# Mutations in a helical minibinder directed at FliM

The target is FliM of *Caulobacter vibrioides*, a component of the switch complex that sets the direction of flagellar rotation. The site considered here is a mostly helical surface, with adjoining strand and loop residues, that mixes hydrophobic and charged side chains.

Target sequence: MADELDDQAAMAQWASENPPGGGEGVNEFGDFSGGMGGWDDGGGDGASERILNQDEIDSLLGFDLSGDGSDDRTGIRAIINSALVSYERLPMLEIVFDRLVRLMTTSLRNFTSDNVEVSLDNISSIRFGDYLNSIPLPAILAVFRAEELDNYGLLTVDSNLIYSIVDVLLGGRRGTAAMRIEGRPYTTIERVLVQRMIEVVLHDLKSAFEPLHPVSFSLDRLETNPRFAAIARPANAAILVKLRIDMEDRGGRIELLLPYATLEPIRKMLLQQFMGEKFGRDNIWEGHLATELWTTQMEVRAVLDEQQVPLSRVLNMQVGDTLMLNATPDSLVELRAGAIPLTRGRMGRRNHSIAVRAEAPLTPAAKKAVQKLK

Starting minibinder, 94 residues: SDEELEEIKQRVSELRDKIEQLKERLEEAGDPELLRKLMEEIWELLLEVWQLWIELLKLIEGDPEELDKLAEELLELEEEIQKLFYEVDEMRQG

Computed backbone of the complex, before any changes:
């Protein structure tokens, strides 16, 4: 189970290579990272119904498939649609959460003064009601608001992590050993310590989203009963992100749930291909790339004119013949690299040599070609 | 532990001074990049308040009255820092 780093790298690479949400990077056979393994995780025969979003509802308009009478024949289609919808639609989320786990590793190390590693276990799609029913209790559920998106999300902290955080932060105290009695309510101190960890995570989540779209995440309330954490209808689809928090000989799990409705305002940005430029806007990264581009050498030609001439005229050309150019001594010369026009310039003389002084900015074609060299 | 308590008192006093300096800088800030920098500084102050809370919780044998006084002061600082964070965030958004 130490393959999470390899999975994160594959997800990040897949997201950067697949512009329209390539579902192949998420799974094809026998390994569905979309959370659907071919049986009804979210409530029996209605599995395809529970994953339905606006696009799936639109695809069903021509058929009476909402009646749930076709479970045996749609099982494979439900698995495929769930996996395709989860990753094809929102590939930029893998990049955001890859950034999040790196940020959380640093922040939680500082918060706990301990050796903490954060890993991304899984990103999947789930029905909201199925998620609430699946949470092992006791747990702490944080309802948080995505302020710019005007909607809510859920952050769940499992029991193992709760006690691990309390032990790490308060460990080493003489005569004050926390009683770990199964099934008891969490104390006020335990709730406060976990709340502060949650606020650190929400701050990191803001930072993880910043290159894509600025979103502030604020804690609305803590709940221990999932019934009071109903931020969406039970049938609504949501993205579930599972994070593993490892500390020496302890740790636990944080789960982040984002309803698709919460992400809707930025859905187009989440679907777009990303080259990593926004997330690599550190000056060091940009400086390295710019240096390598500026040291690249290219053959540049100065073109006075181009004409189409009948082949017979070319074949009969002799020494002394005159070819009239559509240019004057004051005409601008086009500078090219291969077939790509770079700019136009004025011919002149410098130090007994013919020279061309650029007189125009780079063409759109040249700017596009430079971007491809990144 | 009396030395640890005195260190906490010193850090609380330093935090209060930093908060007052931030309030002055906020009154003069109009540049979006300066506001973003102030938000990062305010967040760091909040983390320090939370660390001091944890250190205070670890002091079992301190003077109960003095511990209660420090706890109250840390709560006041947390409220001030959260208000500053909210104000800067609103100014940054326009």
């Amino acid at each position: 189970m130490a393959d999470e780093l390899d999975d994160q790298a594959a997800m990040a690479q897949w997201a950067s290579e697949n512009p329209p949400g390539g579902g192949e990077g998420v799974n094809e056979f026998g390994d569905f990272s979309g959370g659907m393994g071919g049986w009804d995780d979210g409530g029996g025969d209605g599995a395809s119904e529970r994953i339905l979003n606006q696009d799936e509802i639109d695809s069903l308009l021509g058929f009476d498939l909402s009646g749930d009478g076709s479970d045996d024949r749609t099982g494979i289609r439900a698995i495929i649609n769930s996996a395709l919808v989860s990753y094809e639609r929102l590939p930029m989320l893998e990049i955001v959460f890859d950034r999040l786990v790196r940020l959380m590793t640093t922040s939680l190390r500082n918060f706990t003064s301990d050796n903490v590693e954060v890993s991304l276990d899984n990103i999947s799609s789930i029905r909201f009601g199925d998620y609430l029913n699946s949470i092992p209790l006791p747990a702490i559920l944080a309802v948080f608001r995505a302020e710019e998106l005007d909607n809510y999300g859920l952050l769940t902290v499992d029991s193992n992590l709760i006690y691990s955080i309390v032990d790490v932060l308060l460990g080493g105290r003489r005569g004050t050993a926390a009683m770990r009695i199964e099934g008891r309510p969490y104390t006020t101190i335990e709730r406060v310590l976990v709340q502060r960890m949650i606020e650190v995570v929400l701050h990191d989540l803001k930072s993880a989203f910043e290159p894509l779209h600025p979103v502030s995440f604020s804690l609305d309330r803590l709940e221990t009963n999932p019934r009071f954490a109903a931020i969406a209808r039970p049938a609504n689809a949501a993205i579930l992100v599972k994070l593993r928090i490892d500390m020496e000989d302890r740790g636990g799990r944080i789960e982040l749930l984002l309803p698709y409705a919460t992400l809707e305002p930025i859905r187009k940005m989440l679907l777009q291909q990303f080259m990593g430029e926004k997330f690599g806007r550190d000056n060091i990264w940009e400086g390295h790339l710019a240096t390598e581009l500026w040291t690249t050498q290219m053959e540049v030609r100065a073109v006075l004119d181009e004409q189409q001439v009948p082949l017979s005229r070319v074949l009969n050309m002799q020494v002394g013949d005159t070819l009239m150019l559509n240019a004057t001594p004051d005409s601008l010369v086009e500078l090219r690299a291969g077939a790509i026009p770079l700019t136009r310039g004025r011919m002149g003389r410098r130090n007994h040599s013919i020279a061309v002084r650029a007189e125009a900015p780079l063409t759109p074609a040249a700017k596009k070609a430079v971007q491809k060299l990144k | 532990s009396d030395e640890e308590l005195e260190e906490i008192k010193q850090r609380v006093s330093e935090l209060r001074d930093k908060i007052e300096q931030l309030k002055e800088r906020l009154e003069e800030a109009g540049d979006p990049e300066l506001l973003r920098k102030l938000m990062e500084e305010i967040w760091e102050l909040l983390l320090e308040v939370w660390q001091l809370w944890i250190e205070l919780l670890k002091l079992i044998e301190g003077d109960p009255e003095e511990l209660d006084k420090l706890a109250e002061e840390l709560l006041e600082l947390e409220e001030e820092i959260q208000k500053l964070f909210y104000e800067v965030d609103e100014m940054r958004q326009g």

Every structure and every judgment about binding below comes from computation rather than experiment. Each mutant is built on the running best and compared with it, and all mutations are in the binder.

## W43Q/D89E

Binder Trp43 in helix 2 becomes glutamine, and Asp89 in helix 3 becomes glutamate. The starting design has no reliable placement on FliM, so neither original residue can be assigned contacts. The mutant ranks lower, and the start remains the running best. Its placement is also uncertain, leaving no contacts to explain the result.

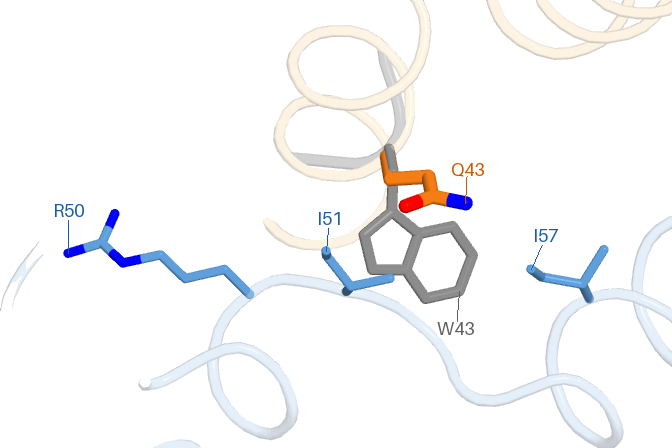
W43Q near FliM Arg50, Ile51 and Ile57, with the old binder overlaid on the new pose, the old side chain gray, the new one orange and target residues blue. The close-ups each come from a single predicted structure, whose polar contacts are dashed; the text counts only contacts that most of the models share.

## W43H/I60S/F85Y

This mutant makes the binder more polar at Trp43 in helix 2, Ile60 in a loop and Phe85 in helix 3, none of which has a defined partner in the start. It ranks below the starting design and is set aside. The complex is again poorly defined. Losing hydrophobic surface may be unfavorable, but the mutations cannot be judged separately.

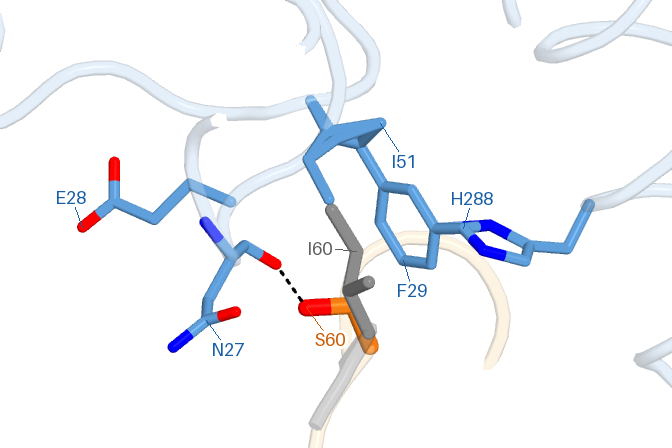
I60S near FliM Asn27, Glu28, Phe29, Ile51 and His288, with the old binder overlaid on the new pose.

## Q51K/D89E/Q93R

Lysine replaces Gln51 in binder helix 2, while Asp89 and Gln93 in helix 3 become glutamate and arginine. The original contacts are again unknown. The combination ranks higher and becomes the running best.

The binder now has a credible pose. Its Lys51 lies against FliM Asn110 and hydrogen bonds to that residue, including its backbone. Binder Glu89 grazes FliM Ser216, and Arg93 has no consistent partner. Lysine's reach and donor group may help position helix 2, although no mutation here can take the credit alone.

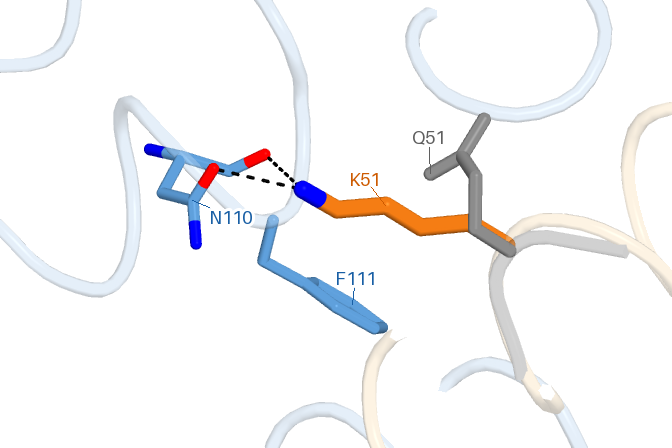
Q51K beside FliM Asn110 and Phe111.

## W53Y/E89D

Binder Trp53, a helix 2 residue with no persistent target contact, becomes tyrosine. Glu89, which brushes FliM Ser216, returns to aspartate. The pair ranks far lower and is dropped. The binder can no longer be placed reliably, which could reflect the smaller ring, the shorter acid or both.

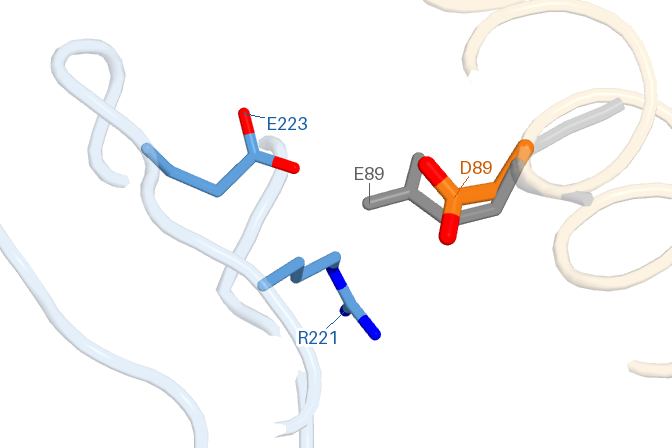
E89D near FliM Arg221 and Glu223, with the old binder superposed on the new pose.

## K51M/E89D

Methionine replaces binder Lys51, the hydrogen-bonding partner of FliM Asn110, and Glu89, next to FliM Ser216, is again shortened. This mutant also ranks far below the running best, with no dependable pose. Methionine cannot donate lysine's side-chain hydrogen bonds, a plausible cause, but the E89D shared with the previous mutant could equally be responsible.

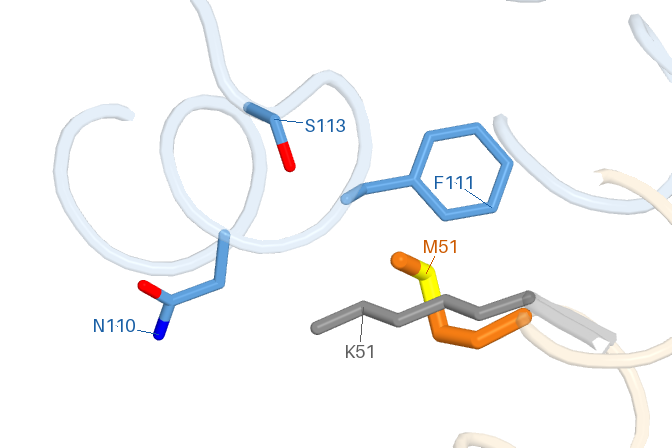
K51M beside FliM Asn110, Phe111 and Ser113.

## W53M

Binder Trp53, without a steady partner on FliM, is changed alone to methionine. The result ranks far lower and is not kept. The pose becomes uncertain, so the tryptophan matters in a way its contacts do not explain. Its rigid ring may support the binder's shape or a docking arrangement that a flexible chain cannot.

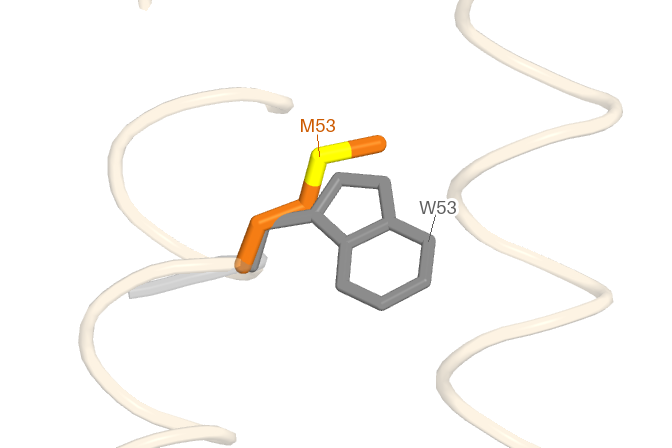
W53M, with no FliM residue close enough to be drawn.

## Q82R

Gln82 in binder helix 3 makes no lasting contact with the target and is replaced by arginine. This single mutation ranks far higher, giving a new running best.

Arg82 forms a salt bridge with FliM Glu199, and the pose shifts. Binder Trp50 now rests against FliM Phe111 and Val200, and binder Trp53 against FliM Ile189. Meanwhile, Lys51 gives up its packing and backbone hydrogen bond with FliM Asn110. The long, positive side chain probably favors a register in which these tryptophans reach hydrophobic surface.

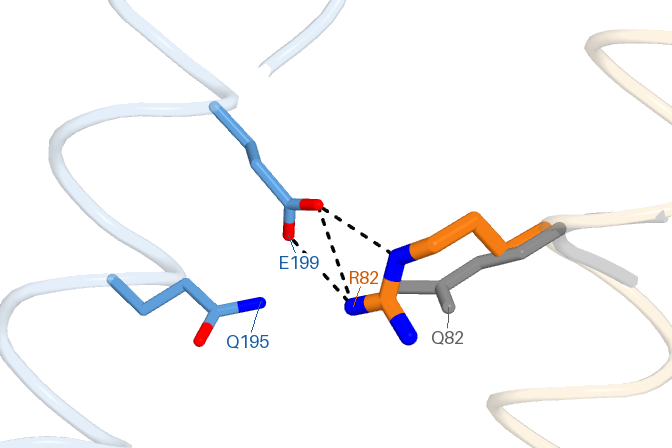
Q82R near FliM Gln195 and Glu199, with the old binder overlaid on the new pose.

## M39E/K51Y

In binder helix 2, Met39 becomes glutamate and Lys51 becomes tyrosine. The old residues make only glancing contact with FliM Lys206 and Asn110, respectively. The mutant ranks lower, so the running best stands.

Glu39 gains a salt bridge with FliM Lys206, whereas Tyr51 finds no stable partner. Binder Trp53 loses FliM Leu193, although Leu57 gains FliM Ile189. Binder Lys58 leaves FliM Leu169 and Leu170 for the like-charged Arg173. These rearrangements may outweigh the new ion pair.

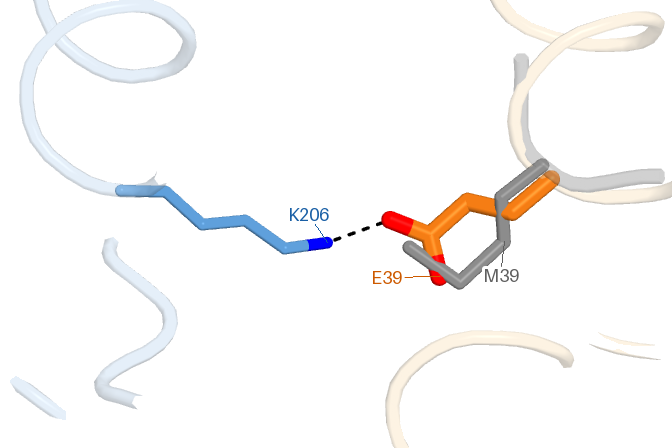
M39E beside FliM Lys206.

## D68N

Asparagine neutralizes Asp68, a binder helix 3 residue with no regular target contact. The change ranks lower and is discarded. Asn68 does not engage FliM either, while binder Leu57 gains FliM Ile189 and binder Lys58 gains packing and a backbone hydrogen bond with FliM Arg173. The contacts offer no clear explanation, and the lost charge may act indirectly.

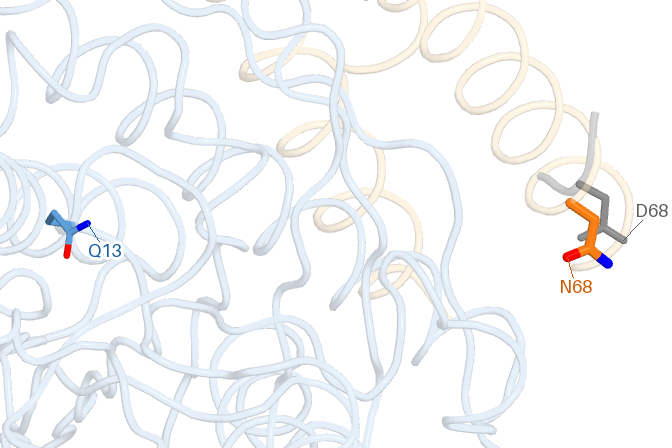
D68N near FliM Gln13.

## W53F

Binder Trp53, now nestled among FliM Ile189, Val192, Leu193 and Arg196, becomes phenylalanine. The mutant ranks lower, and tryptophan stays.

Phe53 keeps FliM Ile189 and Arg196 but no longer reaches Val192 or Leu193. Binder Ile54 also loses FliM Leu193, and Lys58 loses its hydrogen bond to the FliM Leu169 backbone. Binder Leu57 picks up contacts, apparently without compensating. The smaller ring seems unable to cover this patch as the indole does.

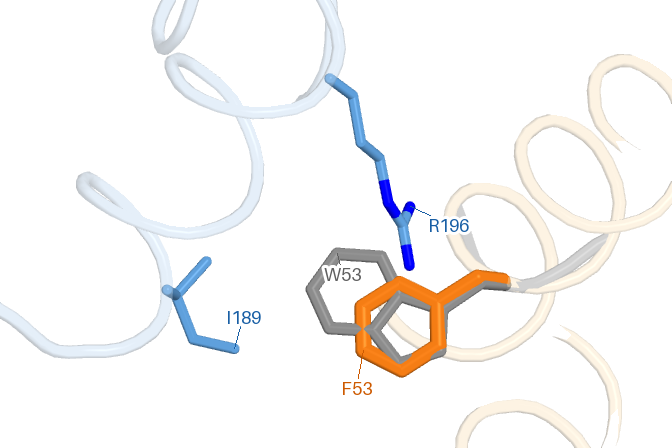
W53F near FliM Ile189 and Arg196, with the old binder superposed on the new pose.

## M39E/I60E

Glutamate replaces both binder Met39, which skims FliM Lys206, and the loop residue Ile60, which has no settled target contact. Together they rank higher, and both are carried forward.

Glu39 pairs with FliM Lys206, while Glu60 remains unengaged. Binder Leu57 gains FliM Ile189, and binder Glu89 loses its hydrogen bond and packing with FliM Ser216. The salt bridge and a more polar loop could each help. Because the same bridge appears in the lower-ranked M39E/K51Y, the outcome evidently depends on the accompanying mutation too.

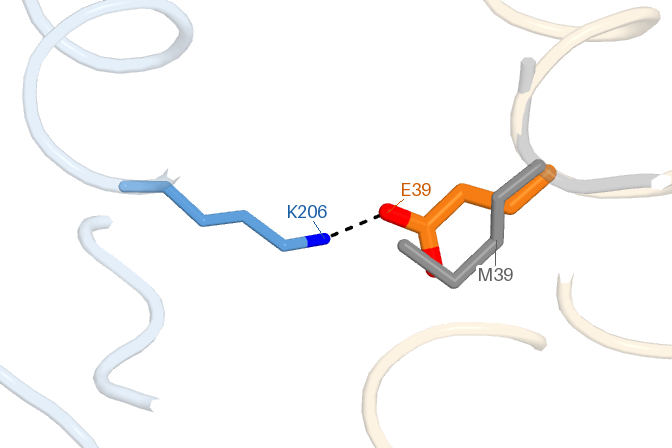
M39E shown with FliM Lys206.

## W53T/Y86V

Threonine replaces binder Trp53, which contacts FliM Ile189, Val192, Leu193 and Arg196. In helix 3, valine replaces Tyr86, which lies against FliM Ser218. The mutant ranks slightly lower and is not retained.

Thr53 only just reaches FliM Arg196, and Val86 has no consistent contact. Binder Trp50 loses FliM Phe111 and Val200, and Leu57 loses FliM Ile189. The penalty is surprisingly small for so much lost packing. New backbone hydrogen bonds between binder Leu57 and Lys58 and FliM Arg174 may partly offset it.

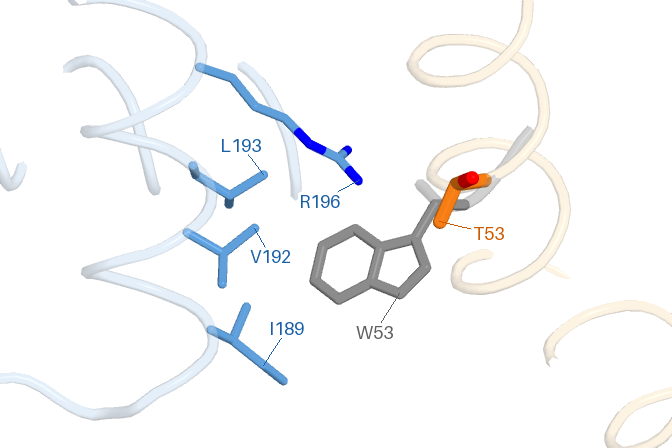
W53T beside FliM Ile189, Val192, Leu193 and Arg196.

## K58Y

Binder Lys58, late in helix 2, hydrogen bonds to the backbone of FliM Leu169 and leans on Leu170. Replacing it with tyrosine gives a mutant that ranks lower, leaving the running best unchanged.

Tyr58 hydrogen bonds to the backbones of FliM Leu169, Leu170 and Gly171 and keeps the Leu170 packing. However, binder Trp53 loses FliM Leu193, and Leu57 loses FliM Ile189, while Trp43 gains FliM Glu199. Fitting the rigid ring may cost more in neighboring packing than its hydrogen bonds return.

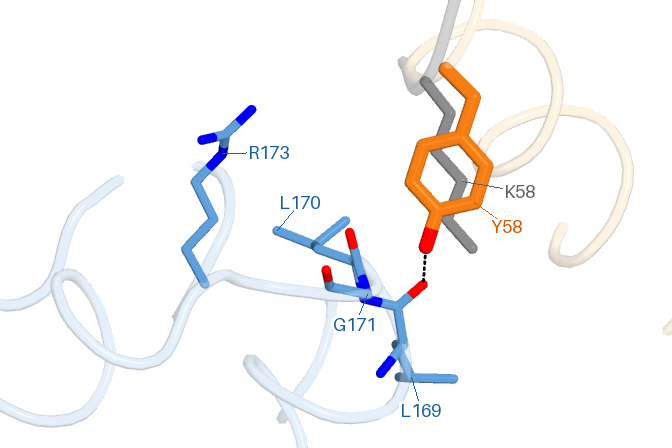
K58Y beside FliM Leu169, Leu170, Gly171 and Arg173.

## K58L/F85H/Y86L

Binder Lys58, which engages FliM Leu169 and Leu170, becomes leucine. Phe85 and Tyr86, resting on FliM His203 and Ser218, become histidine and leucine. The mutant ranks about level with the running best and does not replace it.

Leu58 keeps FliM Leu170 but lacks the hydrogen bond, and neither His85 nor Leu86 holds a contact. Binder Trp50 and Trp53 also lose some packing. New salt bridges, from binder Arg92 to FliM Glu210 and binder Arg93 to FliM Glu148, may balance these losses.

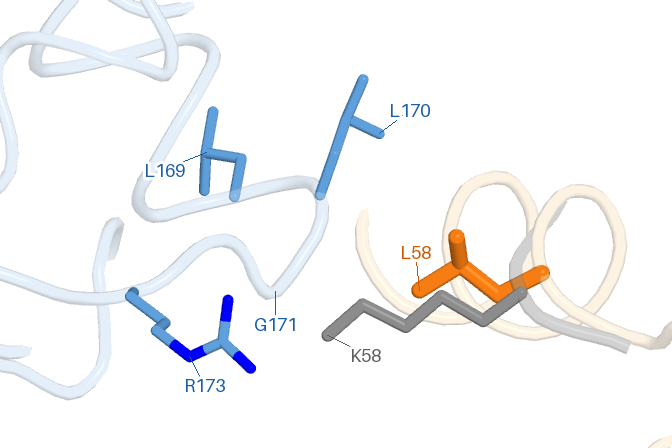
K58L beside FliM Leu169, Leu170, Gly171 and Arg173.

## M39E/Q51K/I60E/Q82R/D89E/Q93R

The best design overall combines Q51K/D89E/Q93R, Q82R and M39E/I60E. It ranks far higher than the start, and its interface is predicted with confidence.

Final sequence: SDEELEEIKQRVSELRDKIEQLKERLEEAGDPELLRKLEEEIWELLLEVWKLWIELLKLEEGDPEELDKLAEELLELEEEIRKLFYEVEEMRRG

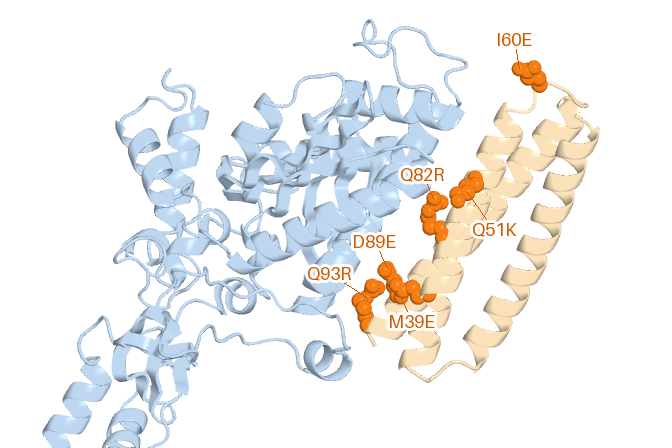
The whole final complex, with FliM pale blue, the binder pale orange and side chains that differ from the start as orange spheres.

## What the predictions favor against FliM

Along binder helix 2, the predictions favor large hydrophobic side chains. Trp43 meets FliM Val200 and His203, Trp50 meets FliM Phe111, Arg196, Glu199 and Val200, and Trp53 covers FliM Ile189, Val192, Leu193 and Arg196. Binder Ile54 and Leu57 extend this surface. The evidence is strongest for tryptophan at position 53, where every mutant with a replacement ranks lower, by margins from slight to large. At position 58, lysine reaches the FliM backbone and is preferred to tyrosine.

Around this core, the predictions favor complementary charges. The clearest case is arginine at binder position 82, opposite FliM Glu199. In the final model, binder Glu39 and Glu89 also pair with FliM Lys206, and binder Glu78 with FliM Arg196, although their individual contributions are not isolated. Binder Phe85 and Tyr86 add packing that appears replaceable in at least one combination.

The changes to avoid are shrinking binder Trp53, neutralizing Asp68 and adding hydrogen bonds at the expense of nearby packing. Replacing binder Trp43 or Lys51, or shortening Glu89, also warrants caution, though that evidence comes only from combined mutations.